A tyrosine on a strand near the N terminus marked the binding site on the putative Se/S carrier protein-like domain-containing protein from Bacillota. The binder was an antibody Fv. All structures and binding effects described here were computed, and none was measured.

Target sequence, possibly a single domain of the protein: MDYYLFAARSVTHAQRMERLLSDAGISAKIRRAGATITERGCGYTLEIPRRHAARAMQACRAGGVLPVKVLFVSDDGMQEVEL

Starting Fv: VH: QVQLPESGPRLVKPSETLSLTCSVSGELIDDLIYAWTWIRQHPGKGLEWIGNIEILSPPAYSPSLKTRLTISIDTSKNQFYLRLNSATAADTAVYYCARAYRIRVKIIIGITFIDVWGQGTTVTVSS VL: DIVMTQSPLSLPVTPGEPASISCRSSQSLLSSDGYNYLDWYLQKPGQSPQLLIYLASNRASGVPDRFSGSGSGTYFTLKISRVEAEDVGVYYCMQRLTYPLTFGQGTKVEIK

In silico complex, binder last:
Amino acid sequence: MDYYLFAARSVTHAQRMERLLSDAGISAKIRRAGATITERGCGYTLEIPRRHAARAMQACRAGGVLPVKVLFVSDDGMQEVEL
Amino acid sequence: QVQLPESGPRLVKPSETLSLTCSVSGELIDDLIYAWTWIRQHPGKGLEWIGNIEILSPPAYSPSLKTRLTISIDTSKNQFYLRLNSATAADTAVYYCARAYRIRVKIIIGITFIDVWGQGTTVTVSS
Amino acid sequence: DIVMTQSPLSLPVTPGEPASISCRSSQSLLSSDGYNYLDWYLQKPGQSPQLLIYLASNRASGVPDRFSGSGSGTYFTLKISRVEAEDVGVYYCMQRLTYPLTFGQGTKVEIK
């Protein structure tokens, strides 16, 4: 099952993205993230279904709250998406 | 299975606009991980990259074609397009659309690889 | 622009024998991440190109292991350990380190 992770620096950053996504009709849960995702250790992610990721990114751009990075998760592992 | 048929007029008169459509099936064109690419092959010659488009970024164009070139995307039709203005005989080629897999491999810019190609469509520019 | 130069441009082969194609770039394709941004494609007669090798040495899915890529910096090699009749076509190297993406001129491989 393929999905995206939108990474945030802090829980507040993740909560702001979550609210923007909720307003756009996209449900996403905030999870704590490890060093492999954020390069600096602590962080947070929102799991976004693959089919919703473009709309989710548009909502983040429109709201001025951008993820630190976006990761694509698939059977082939976790890969950073170039945005 | 992903397929990328190209369509559009096969004969274009000089000075007119060359317009092609790539219809993407088996895949959503608005996926963040892909870039959508036009490539052409002149008669008896090799491959030439025309440009890329990504869902959330401006298109990238070959410098030699940039002033005449527009690439656009329509997510509701799952299609992307090539427009090349002021066509000349030098634009006669087989035109391919293709999918590129956009993965950051610890560099700022790059397309990991172009993995799916359309069947190609021949466009002739002549009177 | 990065100029890609292939050699030879025509390569007649005997089935069962090895074949080798070289590709030279006008600038190093080795990025600071340690990868060489060089791919190989095969265009079989009457077909669209297909990916063979990415990042200089990685075989694409479904590509037989008789194909191998090597090289770094400005010089790269595609090898076929035992040529088969189905391997005929035009082989292209392509760089994707910088825009514009550029291809070599192609190497036509055909059976003697």

Numbering is sequential along each chain, not by an antibody scheme. Binder residues carry HC (heavy chain) or LC (light chain), and unprefixed residues belong to the target.

In the starting model, CDR-H1 gathered around that tyrosine, Tyr4, and reached Arg50 on a nearby helix. CDR-H2 lay further along the helix, and CDR-H3 met the C-terminal stretch from Gln79 to Glu82.

HC R104H + HC I109N left predicted binding about the same, and the starting design was kept. In CDR-H3, HC Arg104 had formed a salt bridge and a backbone-to-backbone hydrogen bond with Glu80. Histidine kept the backbone bond but lost the salt bridge and the packing against Glu82, while HC Asn109 gave up only a glancing contact. The salt bridge appeared dispensable in this setting.

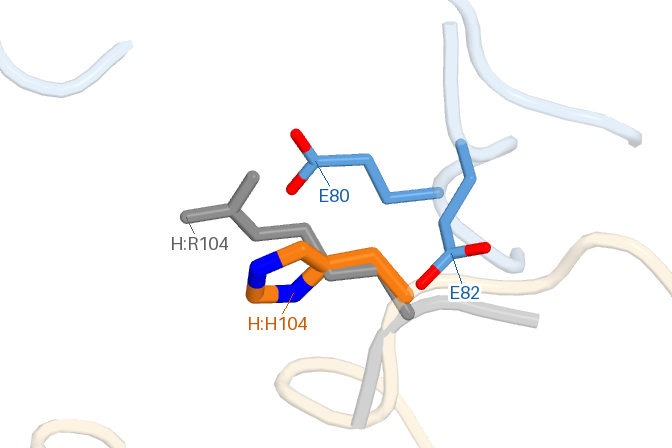
HC R104H beside Glu80 and Glu82, with the old side chain gray, the new one orange and target residues blue. Here and below, any dashes link polar atoms that lie close in one sampled model; a bond that most other predictions lack is treated as absent in the text.

HC D31A + HC L56F + HC I108T was predicted to weaken binding and was dropped. HC Asp31 in CDR-H1 had hydrogen-bonded to Tyr4 and paired with Arg50, and an alanine side chain can do neither. HC Leu56 in CDR-H2 had rested on Met57, Gln58 and Arg61, whereas HC Ile108 had no lasting contact. The mutant could not be placed reliably, so the missing carboxylate was only a plausible cause.

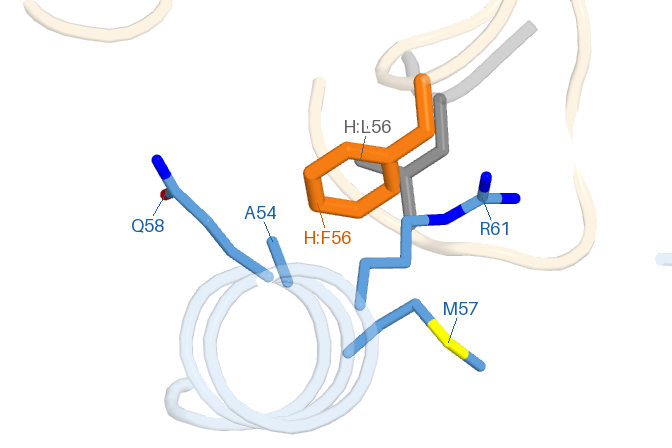
HC L56F with Ala54, Met57, Gln58 and Arg61.

With HC L56E + HC G110K, predicted binding was weaker than for the starting design, and no dependable pose emerged. Glutamate put a charge where leucine had covered the helix around Met57, a cost that nearby Arg61 may not have repaid. Lysine also added bulk in CDR-H3, where the backbone of HC Gly110 had hydrogen-bonded to Glu82.

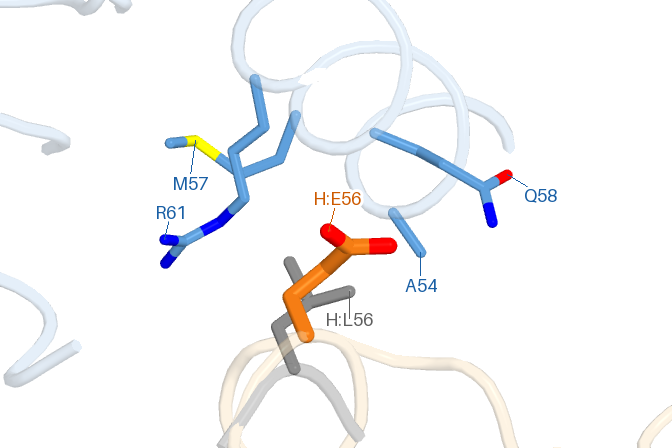
HC L56E with Ala54, Met57, Gln58 and Arg61.

HC L32F + HC R104K was predicted to weaken binding, leaving the starting design in place. HC Leu32 in CDR-H1 had nestled against Tyr4, Ala53 and Ala54, where a rigid ring might fit poorly. Lysine preserved the charge at HC position 104, which made the phenylalanine the likelier culprit, although the pose was too uncertain to check.

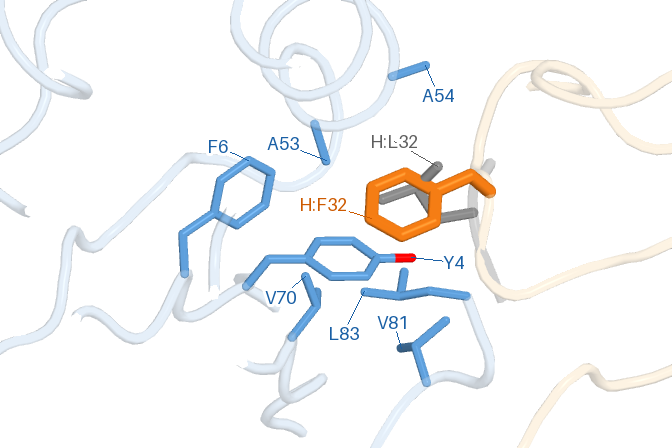
HC L32F with Tyr4, Ala53, Ala54 and neighboring target residues.

Predicted binding was stronger with HC R102K + HC I111R, which became the best design so far. In CDR-H3, HC Arg102 had formed a salt bridge with Glu82, but the lysine only grazed Glu80, Val81 and Glu82. HC Arg111 brushed Glu82, where isoleucine had made no regular contact. These contacts did not explain the gain, though extra positive charge may have suited this acidic region.

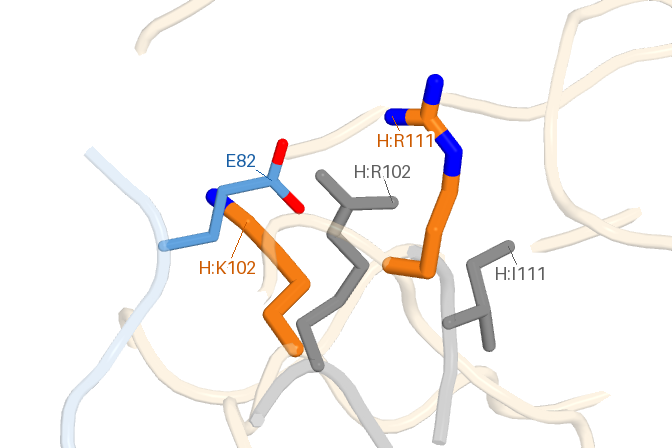
HC R102K + HC I111R near Glu82.

HC L56F + HC I103G + LC T98Q was predicted to strengthen binding further, and all three mutations were carried forward. HC Phe56 lay across Ala54, Met57, Gln58 and Arg61, covering more helix than leucine had, though without its backbone hydrogen bond to Arg61. HC Gly103 gave up isoleucine's packing on Gln79, and HC Tyr101 moved against that residue. HC Asp30 took over from HC Leu32 at Ala54, while LC position 98 in CDR-L3 stayed clear of the target. No mutation could be credited alone, but HC L56F's earlier setback now seemed attributable to its companions or background.

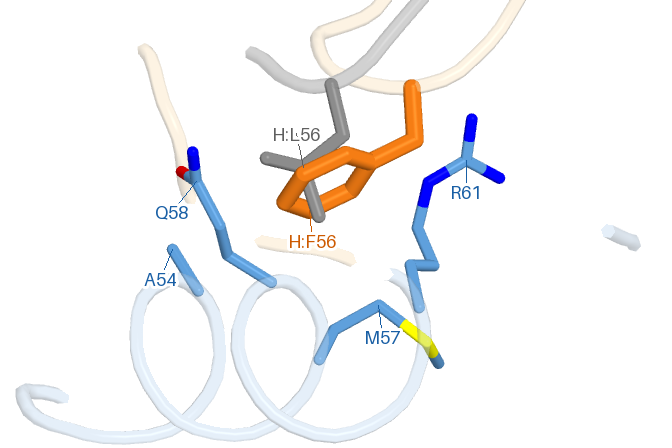
HC L56F against Ala54, Met57, Gln58 and Arg61.

For HC L32Y + HC G103H, predicted binding was much weaker, and the mutant was discarded. In the best design so far, HC Leu32 touched Tyr4, Phe6, Ala53 and Met57, and its backbone hydrogen-bonded to Tyr4. Tyrosine brought bulk and a hydroxyl to this largely nonpolar site, while histidine may have crowded Gln79 and Glu80, which glycine had only skimmed. No trustworthy pose was available to test either idea.

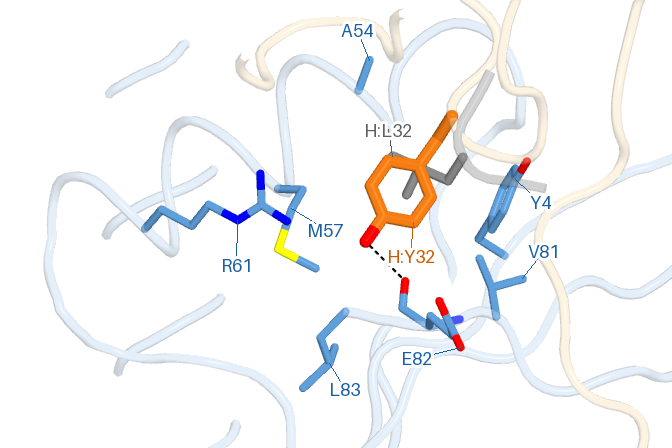
HC L32Y with Tyr4, Ala54, Met57 and other surrounding target residues.

HC K102E + HC R111S was predicted to weaken binding sharply and was not kept. In the best design so far, HC Lys102 hydrogen-bonded to the backbone of Glu82, and HC Arg111 formed a salt bridge with Asp76. The mutant removed both positive charges and added a negative one. Its placement was unresolved, but repulsion from the acidic surface was a reasonable inference.

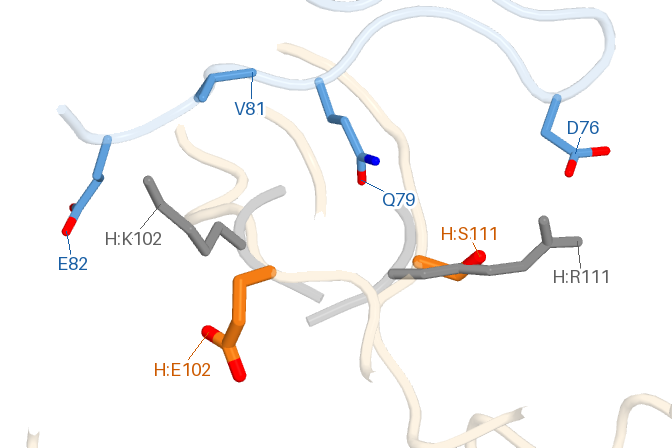
HC K102E + HC R111S with Asp76, Gln79, Val81 and Glu82.

HC K102F + HC R111P gave weaker predicted binding and was also set aside. HC Phe102 leaned on Val81 instead of bonding to Glu82, and proline lost the Asp76 salt bridge. The pose shifted, taking HC Leu32 off Phe6 and HC Tyr101 off Gln79. New hydrophobic contact apparently could not replace the polar interactions, and the smaller loss fitted the absence of an added negative charge.

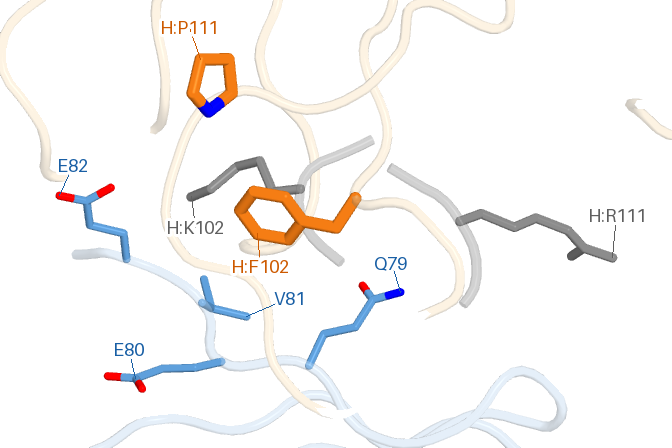
HC K102F + HC R111P near Gln79, Glu80, Val81 and Glu82, with the old binder laid onto the new pose.

Predicted binding was far weaker for HC L32V + HC F56D, which had no convincing pose and went no further. Valine shortened the side chain reaching toward Phe6 and Met57, and aspartate replaced the ring on the helix with a small charged group. Both mutations probably took away nonpolar packing.

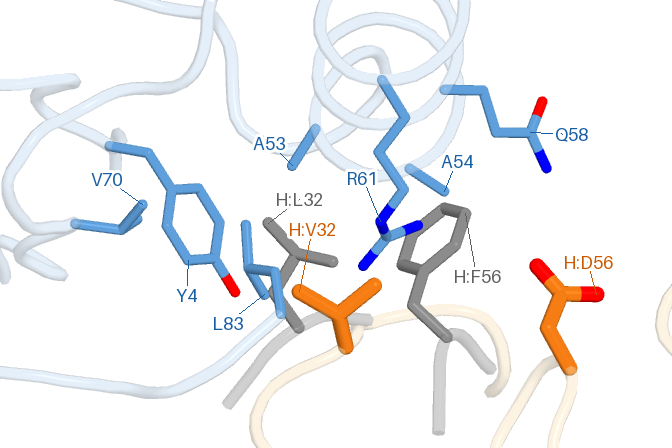
HC L32V + HC F56D with Tyr4, Ala53, Ala54, Gln58, Arg61 and nearby target residues.

HC S57K + HC R104G + HC I108L was predicted to strengthen binding and became the best design so far. HC Lys57 in CDR-H2 reached the terminal Leu83, which serine had not, so its length may have helped. HC Gly104 lost the packing on Glu82 but preserved the backbone bond to Glu80, again suggesting that the main chain mattered most there. HC Leu108 traded a faint contact with Gln79 for faint ones with Asp76 and Met78.

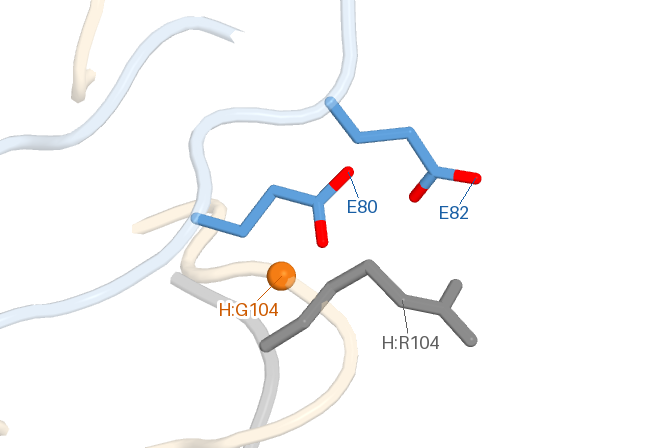
HC R104G beside Glu80 and Glu82.

With HC L32F + HC I109L, predicted binding was much weaker, and neither mutation was retained. HC Phe32 touched Phe6, Ala54, Met57, Val70 and Leu83 in addition to leucine's partners Tyr4 and Ala53, but the backbone hydrogen bond to Tyr4 disappeared. HC position 109 merely moved its light contact from Asp76 to Gln79. The ring may have gained its packing by pulling CDR-H1 out of hydrogen-bonding position.

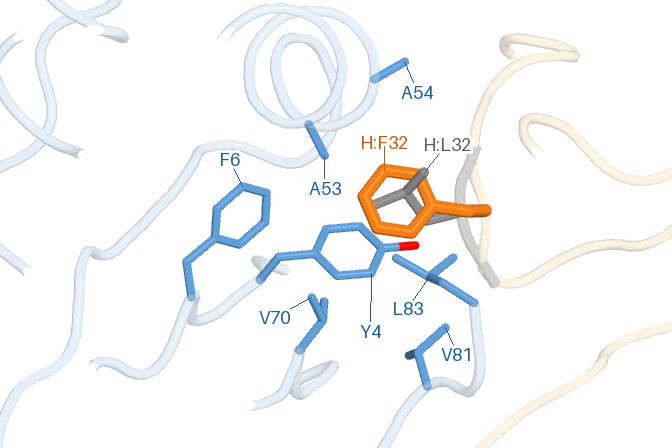
HC L32F among Tyr4, Phe6, Ala53, Ala54, Val70, Val81 and Leu83.

HC D31P + HC I107V + HC L108V was predicted to weaken binding greatly and was dropped without a reliable pose. Proline removed the carboxylate serving Tyr4 and Arg50 and constrained the CDR-H1 backbone. The valines replaced CDR-H3 residues that had only brushed Asp76, Met78 and Gln79, so losing HC Asp31 seemed the larger disturbance.

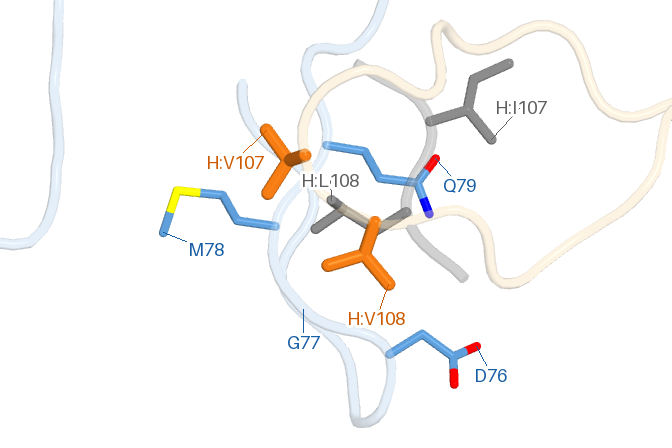
HC L108V + HC I107V near Asp76, Gly77, Met78 and Gln79, with the mutant laid onto the earlier design's pose.

HC E54Q + HC G104R gave stronger predicted binding and took over as the best design so far. The restored arginine added a salt bridge to the backbone bond with Glu80. HC Gln54 in CDR-H2 grazed Glu82 as glutamate had, presumably with less repulsion. HC Leu32 regained Met57, HC Tyr101 exchanged its hydrogen bond to Gln79 for packing on Phe72, and the HC Gly103 backbone bonded to Gln79, although HC Lys102 lost a hydrogen bond to Glu82. Both mutations made the binder more positive, and their effects could not be separated.

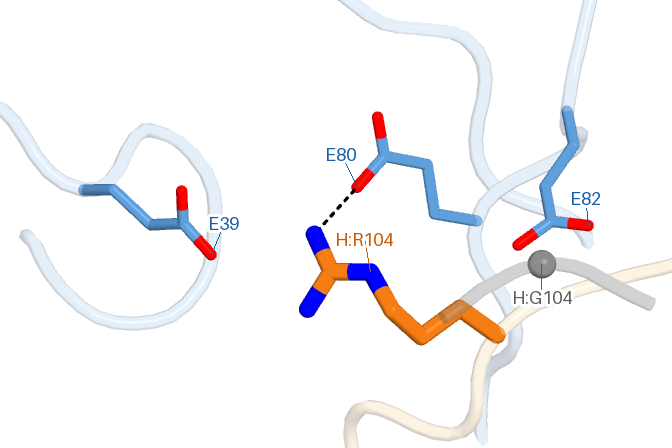
HC G104R with Glu39, Glu80 and Glu82.

Predicted binding was far weaker with HC D31A + HC Y101R + HC I107L, so the mutant was rejected. HC Arg101 stayed on Phe72 and gained a salt bridge to Asp76 and a hydrogen bond to Gln79. However, HC Ala31 lost aspartate's bonds to Tyr4 and Arg50, and HC Leu107 lost isoleucine's packing and backbone pairing with Met78. In the shifted pose, HC Glu27 paired with Arg50, but HC Tyr34, HC Lys57 and HC Gly103 shed hydrogen bonds. The new charge pairs apparently did not compensate.

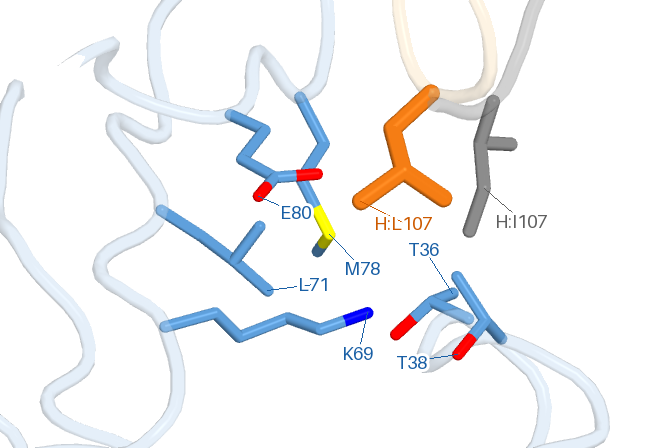
HC I107L near Lys69, Leu71, Met78 and Glu80, with the old binder laid onto the new pose.

HC I33L + HC I55M + HC G110N was predicted to weaken binding markedly and was not adopted. HC Leu33 kept isoleucine's contacts with Tyr4 and Phe72 but lost Val81, and neighboring HC Leu32 lost its backbone bond to Tyr4. HC Met55 gave up light contacts with Ala54 and Leu83. HC Asn110 lacked glycine's backbone pairing with Asp76, perhaps because it could not take the same conformation. HC Tyr101 also moved from Phe72 to Gln79, leaving several possible causes.

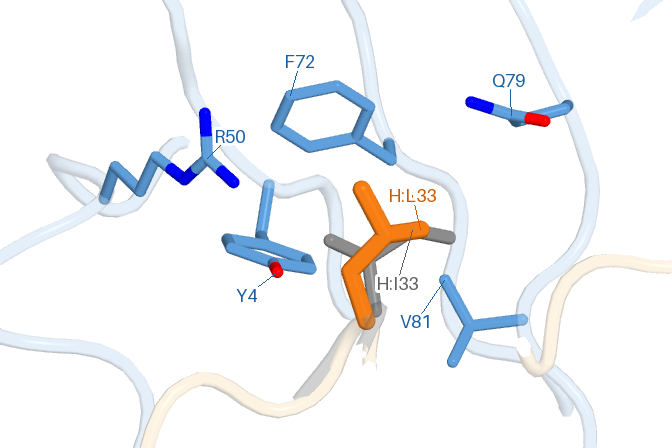
HC I33L with Tyr4, Arg50, Phe72, Gln79 and Val81.

The best design overall carried HC E54Q + HC L56F + HC S57K + HC R102K + HC I103G + HC I108L + HC I111R + LC T98Q, with HC position 104 back at arginine. Its predicted binding was much stronger than at the start, and its interface was modelled with confidence.

Final Fv: VH: QVQLPESGPRLVKPSETLSLTCSVSGELIDDLIYAWTWIRQHPGKGLEWIGNIQIFKPPAYSPSLKTRLTISIDTSKNQFYLRLNSATAADTAVYYCARAYKGRVKILIGRTFIDVWGQGTTVTVSS VL: DIVMTQSPLSLPVTPGEPASISCRSSQSLLSSDGYNYLDWYLQKPGQSPQLLIYLASNRASGVPDRFSGSGSGTYFTLKISRVEAEDVGVYYCMQRLQYPLTFGQGTKVEIK

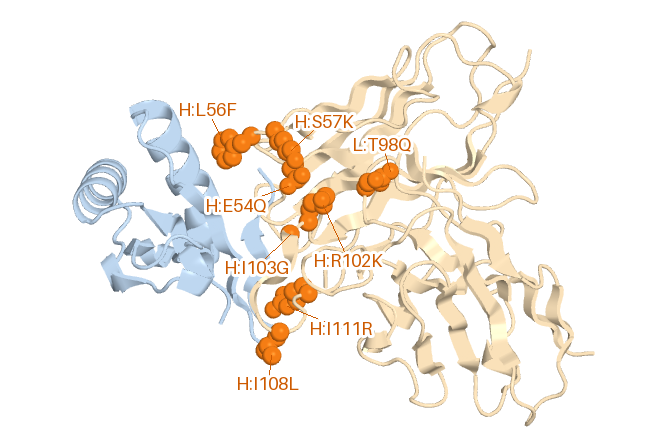
The final complex, with the target pale blue, the binder pale orange and side chains that differ from the start as orange spheres.

The predictions favored a heavy-chain interface, though every mutation was tested in combination. In CDR-H1, they favored HC Asp31 to engage Tyr4 and Arg50, followed by the aliphatic HC Leu32 and HC Ile33, whose backbones bonded to Tyr4 while their side chains covered Phe6, Met57, Phe72 and Val81. In CDR-H2, they favored a hydrophobic ring at HC position 56 against the helix and a lysine at HC position 57 reaching Glu82 and Leu83.

CDR-H3 did best with backbone pairing to Asp76, Met78 and Glu80, glycines at HC positions 103 and 110, and positive side chains: HC Lys102 for Glu82, HC Arg111 for Asp2 and Asp76, and, more optionally, HC Arg104 for Glu80. The predictions argued against replacing HC Asp31, larger or smaller residues at HC position 32, acids at HC positions 56 and 102, and extra side-chain contact gained at the expense of backbone hydrogen bonds.